Interviewer: The target is a RelE-family toxin from a Lachnospiraceae toxin-antitoxin system: MEYSNFSYYLTDCAQNDLANIVEYIDRELCNRDAAISFIQHFEKEMENLCKFPNIGSRLNNIYLKRNDICKVTVKNYIVYYFVEKRKNMIVVVRIGHSLQNQDNLLK

The starting design is a 65-residue minibinder: ESLFEAFRRAVANPERARREIMEMARNASSLEEKRRARLRAMVVLSLLGSREDREVLAEVERILA

Where do they meet?

Designer: On a mostly helical face of the target. The binder's first helix lies against target I36, Q40 and E43. Its third helix runs from target Y9, on a strand, past Q15 and A19 to R27 and R32. All structures and binding changes here are computational predictions, with no measurement to confirm them.

Interviewer: What does V43E do in the binder's third helix?

Designer: It is predicted to weaken binding greatly. Valine rests against target L18 and I39, whereas the mutant has no reliable placement on the target. Burying a charge among those hydrophobic side chains is probably too costly.

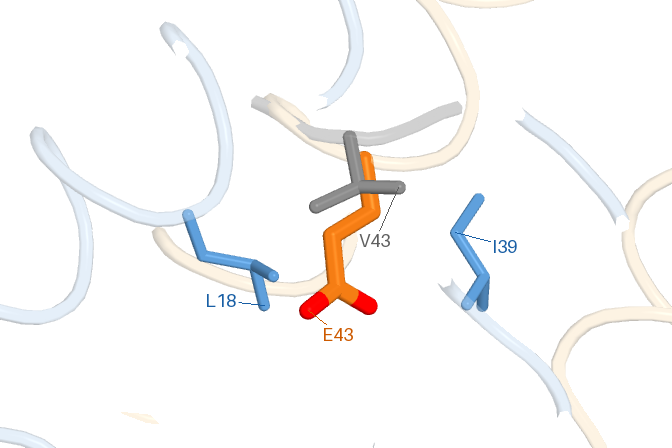
V43E, overlaid on the earlier pose near target L18 and I39, with the old side chain gray, the new one orange and target residues blue. Throughout, dashed lines are the polar contacts of just the one model drawn; the text follows the consensus of the predictions, so the two can differ.

Interviewer: And its neighbour, with M42A?

Designer: That is predicted to be very damaging. Methionine lies across target Q15, N16 and A19, and with alanine no dependable bound arrangement emerges. This mutant alone cannot tell us why.

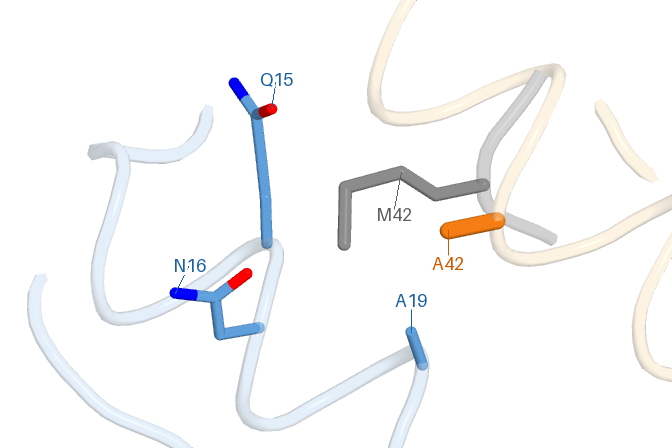
M42A beside target Q15, N16 and A19.

Interviewer: What about R35K, earlier in that helix?

Designer: It is predicted to weaken binding. Arginine leans on target Y9 and makes a backbone hydrogen bond to Q15, while the mutant's position is uncertain. Lysine keeps the positive charge, so arginine's reach or flat end may matter.

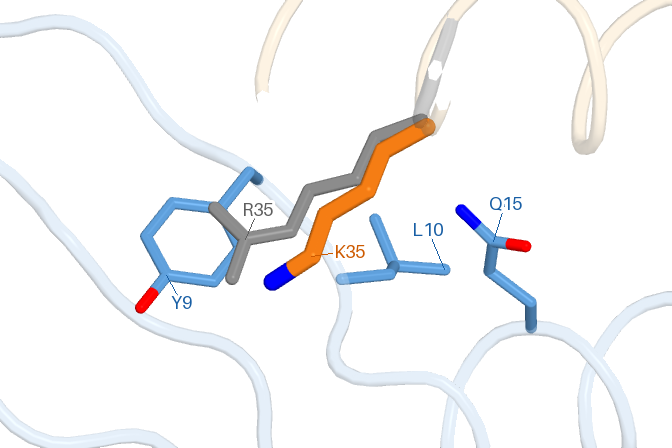
R35K, overlaid on the earlier pose, with target Y9, L10 and Q15.

Interviewer: How does S46E fare, toward the helix's other end?

Designer: It is predicted to destabilize the complex severely. Serine has a backbone hydrogen bond to target R27, and the mutant cannot be placed with confidence. Repulsion from nearby target E23 is a plausible cause.

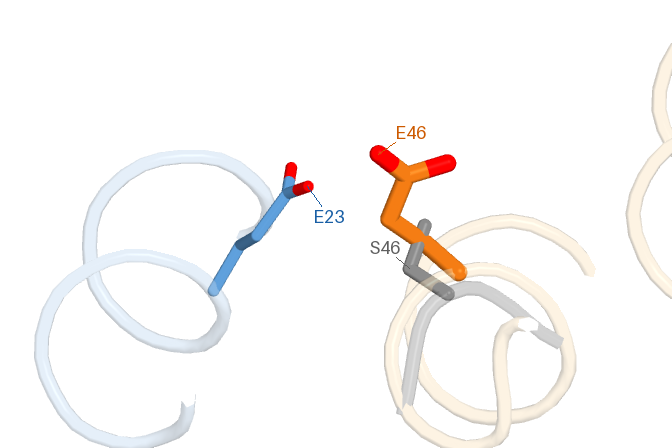
S46E, overlaid on the earlier pose, with target E23.

Interviewer: What happens with M42S?

Designer: This replacement is predicted to be tolerated, with about the same binding, so the start remains the working design. Serine gives up methionine's packing and only grazes target A19, while binder F7 gains contact with target R32. A long side chain thus seems dispensable here, and the contacts do not explain why alanine fares so much worse.

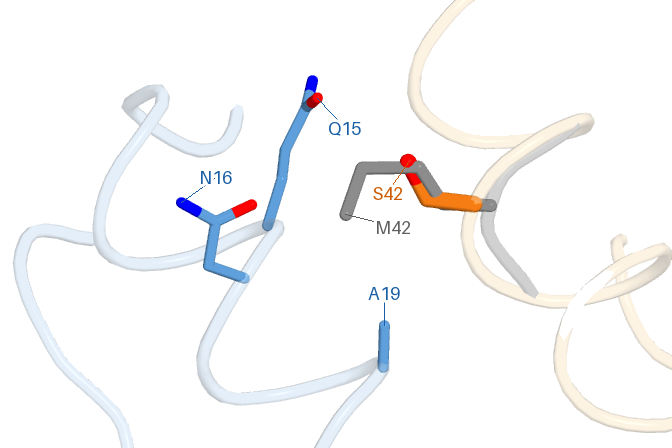
M42S beside target Q15, N16 and A19.

Interviewer: And F4K, in the first helix?

Designer: It is predicted to be very harmful. Phenylalanine covers target I36 and Q40 and has a backbone hydrogen bond to E43. Lysine leaves no convincing bound structure, perhaps because a long, charged side chain sits poorly beside target I36.

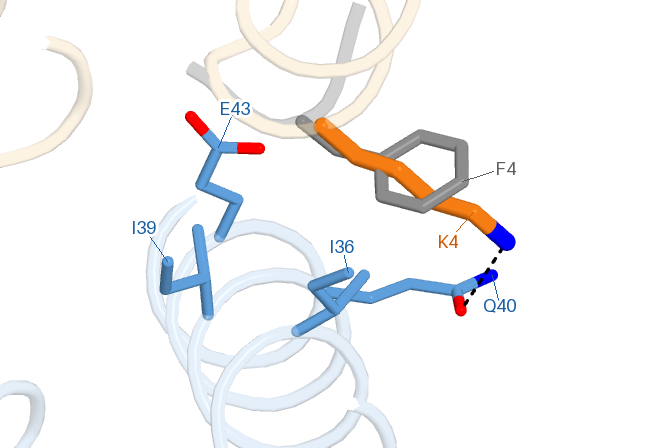
F4K with target I36, I39, Q40 and E43.

Interviewer: What does R35G do?

Designer: Glycine is predicted to weaken binding sharply. Arginine's contacts with target Y9 and Q15 give way to an unresolved arrangement. Glycine offers nothing to lay against the tyrosine and may also loosen the helix.

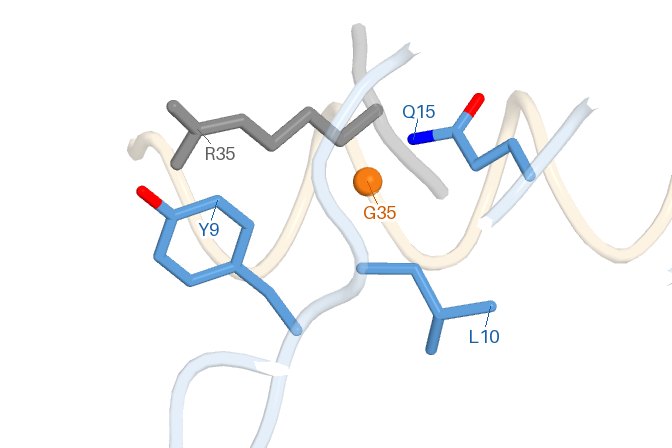
R35G with target Y9, L10 and Q15.

Interviewer: And F4T?

Designer: It is predicted to strengthen binding greatly, and this mutant becomes the working design. Threonine loses target I36 but keeps the Q40 contact and the backbone bond to E43, adding a side-chain hydrogen bond to E43. Binder F7 also gains packing against target R32, and binder R38 against target D12 and Q15. A short hydroxyl-bearing residue appears to suit this polar spot and may let both helices settle better.

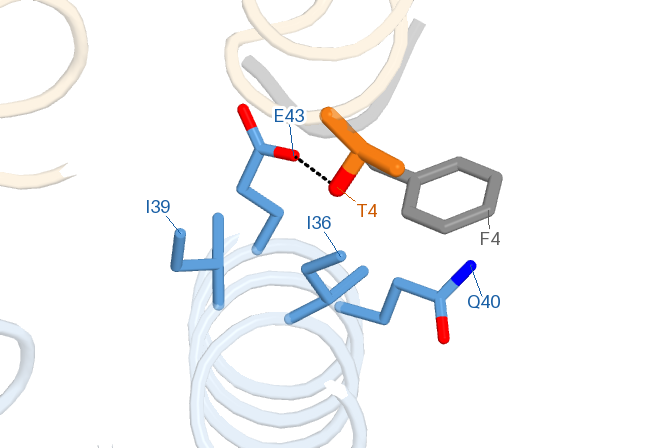
F4T with target I36, I39, Q40 and E43.

Interviewer: With T4 in place, what about R35Y?

Designer: That is predicted to be very damaging. Tyrosine still meets target Y9 and trades the backbone bond to Q15 for a hydrogen bond to the backbone of target L10. Meanwhile, binder R38 loses its packing against target D12 and Q15 and its bond to N16. Those losses probably outweigh the new bond.

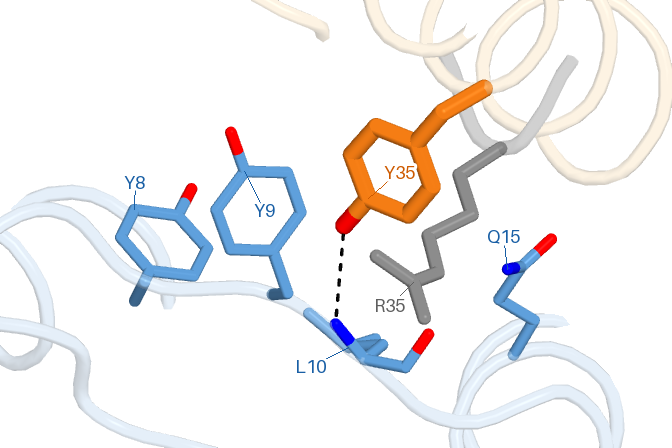
R35Y with target Y8, Y9, L10 and Q15.

Interviewer: How does L48F fare in the third helix?

Designer: It is predicted to destabilize the complex markedly. Leucine only brushes target R27 and R32, and phenylalanine only R27. The first helix gains contacts, but hydrogen bonds vanish between binder R38 and target N16, and between binder L47 and target R32. The bulky ring may act indirectly, altering how the helices sit.

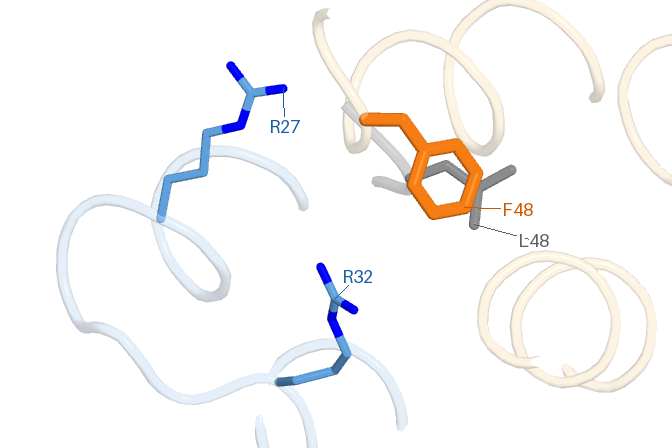
L48F near target R27 and R32.

Interviewer: And L47E, next door?

Designer: This one is predicted to weaken binding greatly. Leucine nestles against target V22 and D26, with backbone bonds to R27 and R32. With glutamate the binder shifts, leaving that residue just skimming target E43. Binder L39 gains target L18, but binder R35 loses target Y9 and Q15, and binder L3 its bond to target E43. An acid is probably unwelcome between a valine and an aspartate.

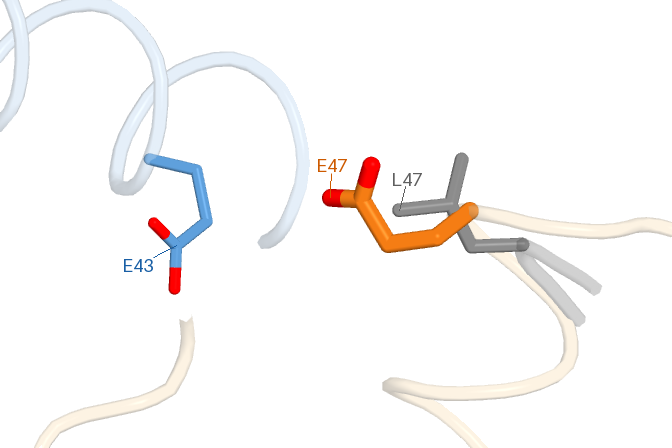
L47E near target E43, with the old binder overlaid on the new pose.

Interviewer: What does S46K do?

Designer: It is predicted to be helpful, and it joins T4 in the working design. The backbone bond to target R27 stays, while lysine adds a hydrogen bond to target N20 and packs against E23. Together with the glutamate result, this suggests a preference for positive charge near target E23.

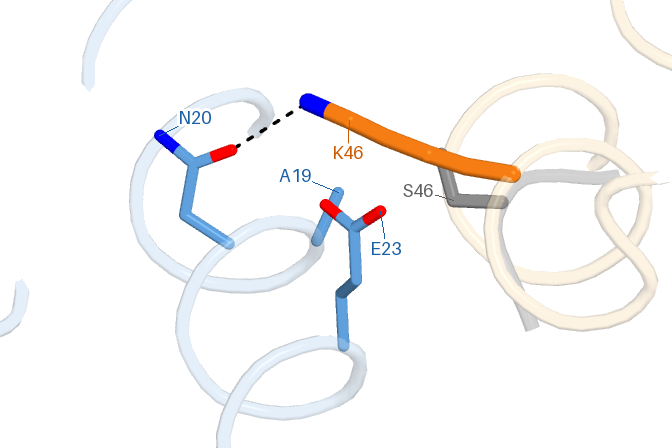
S46K with target A19, N20 and E23.

Interviewer: What about R35K on this background?

Designer: Here it is predicted to be very harmful. Lysine keeps target Y9 and forms a salt bridge with D12, but the backbone bond to Q15 goes. Binder R38 also loses its bond to target N16, and binder L3 its contact with target I39. The salt bridge apparently cannot repay that disruption.

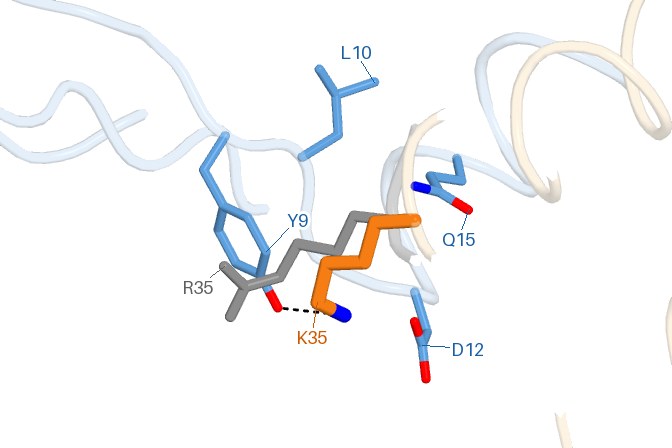
R35K with target Y9, L10, D12 and Q15.

Interviewer: And R35T?

Designer: Threonine is predicted to destabilize the complex strongly. It hardly reaches target Y9, L10 or Q15. Binder L31 and E32 pick up target Y9 and S7, respectively, but binder R38 and M42 lose their interactions with target N16, and binder L39 loses target Q15. The helix seems to exchange central contacts for less useful ones at the edge.

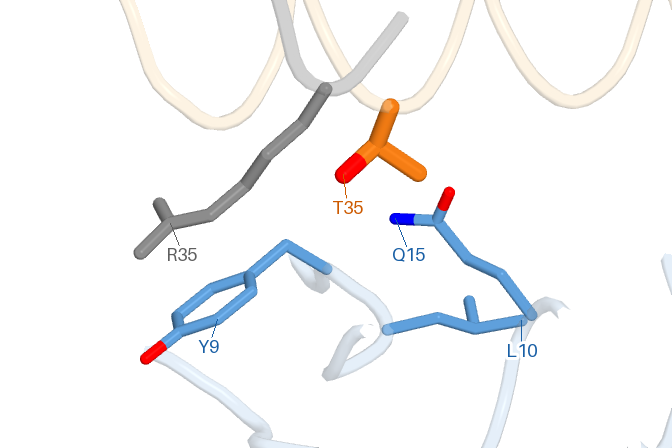
R35T with target Y9, L10 and Q15.

Interviewer: How does R38L fare, a turn further along?

Designer: It is predicted to weaken binding drastically. Arginine lies against target D12 and Q15, forms a salt bridge with D12, and hydrogen-bonds to Q15 and N16. The mutant has no trustworthy placement, likely because leucine's side chain can supply none of that polar bonding.

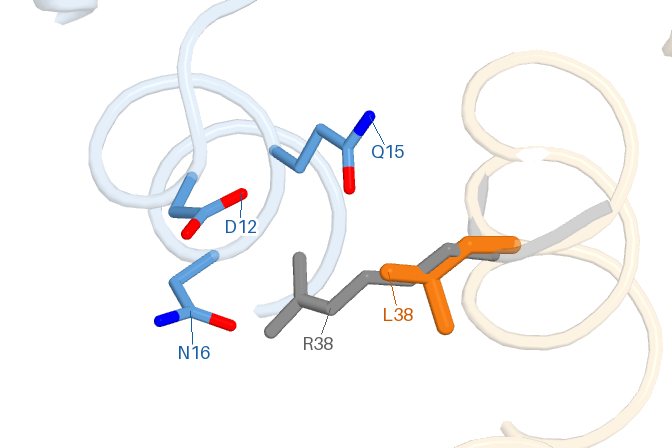
R38L with target D12, Q15 and N16.

Interviewer: What happens with F7V, in the first helix?

Designer: It is predicted to be advantageous and is carried forward. Phenylalanine touches target R32 and I36, whereas valine sits against I36 and I39. Binder L3 loses its packing against target E43, but binder R8, V11 and V43 gain target I36, R32 and A19, respectively. A smaller hydrophobic residue may let the surfaces draw closer.

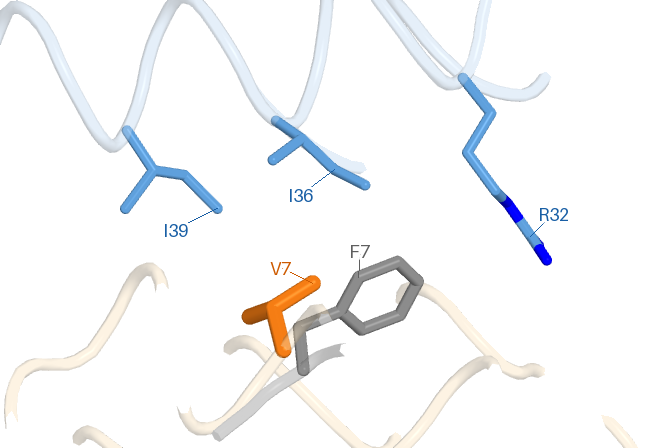
F7V with target R32, I36 and I39.

Interviewer: And R8Y beside it?

Designer: That is predicted to be harmless but brings no clear gain, so R8 stays. Either side chain rests against target I36, suggesting that this contact needs no charge. Binder V7 loses target I39 and binder V11 loses target R32, with little apparent cost.

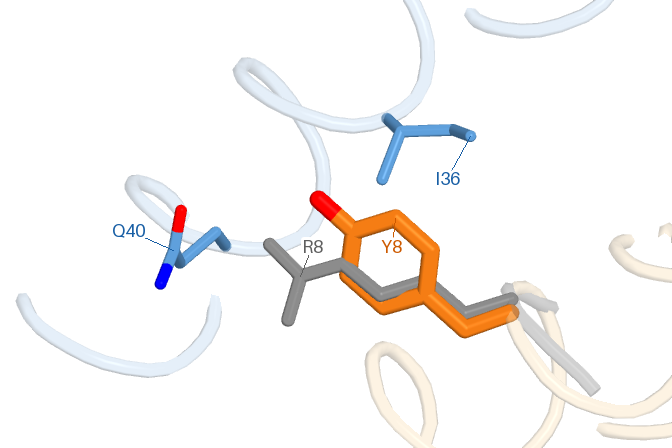
R8Y with target I36 and Q40.

Interviewer: Which design ranks highest overall?

Designer: The one combining F4T, S46K and F7V: ESLTEAVRRAVANPERARREIMEMARNASSLEEKRRARLRAMVVLKLLGSREDREVLAEVERILA

It is predicted to bind far better than the start, with a confidently modelled interface in which binder K46 also forms a salt bridge with target E23.

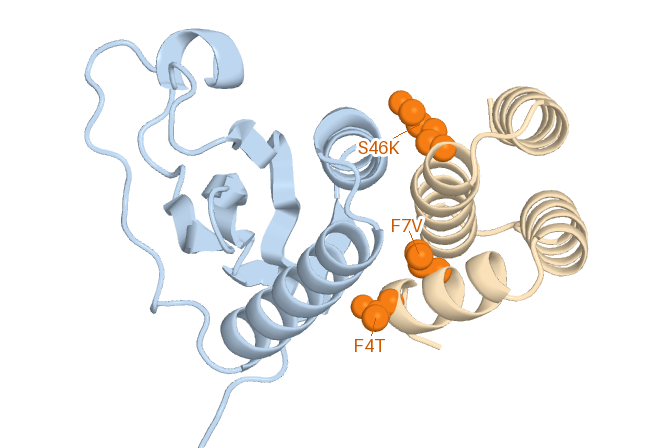
The whole final complex, with the target pale blue, the binder pale orange and the side chains from F4T, F7V and S46K as orange spheres.

Interviewer: So what does this target want from a binder?

Designer: On the binder's first helix, the predictions favor compact side chains: threonine at 4 to hydrogen-bond with target E43, and valine at 7 to fit against target I36 and I39. Position 8 accepts arginine or tyrosine.

On the third helix, they favor arginine at 35 against target Y9, and arginine at 38 for the polar patch of target D12, Q15 and N16. Hydrophobic V43 and L47 cover the surface around target L18 and V22, while lysine at 46 reaches target N20 and E23. Methionine at 42 can give way to serine, at least in the starting design, but not to alanine.

They argue against glutamate at binder positions 43, 46 and 47, lysine at 4, leucine at 38, phenylalanine at 48, and every replacement tried at 35, even lysine. The bond from binder R38 to target N16 looks especially worth preserving, since several mutants with much weaker predicted binding lose it despite gaining contacts elsewhere.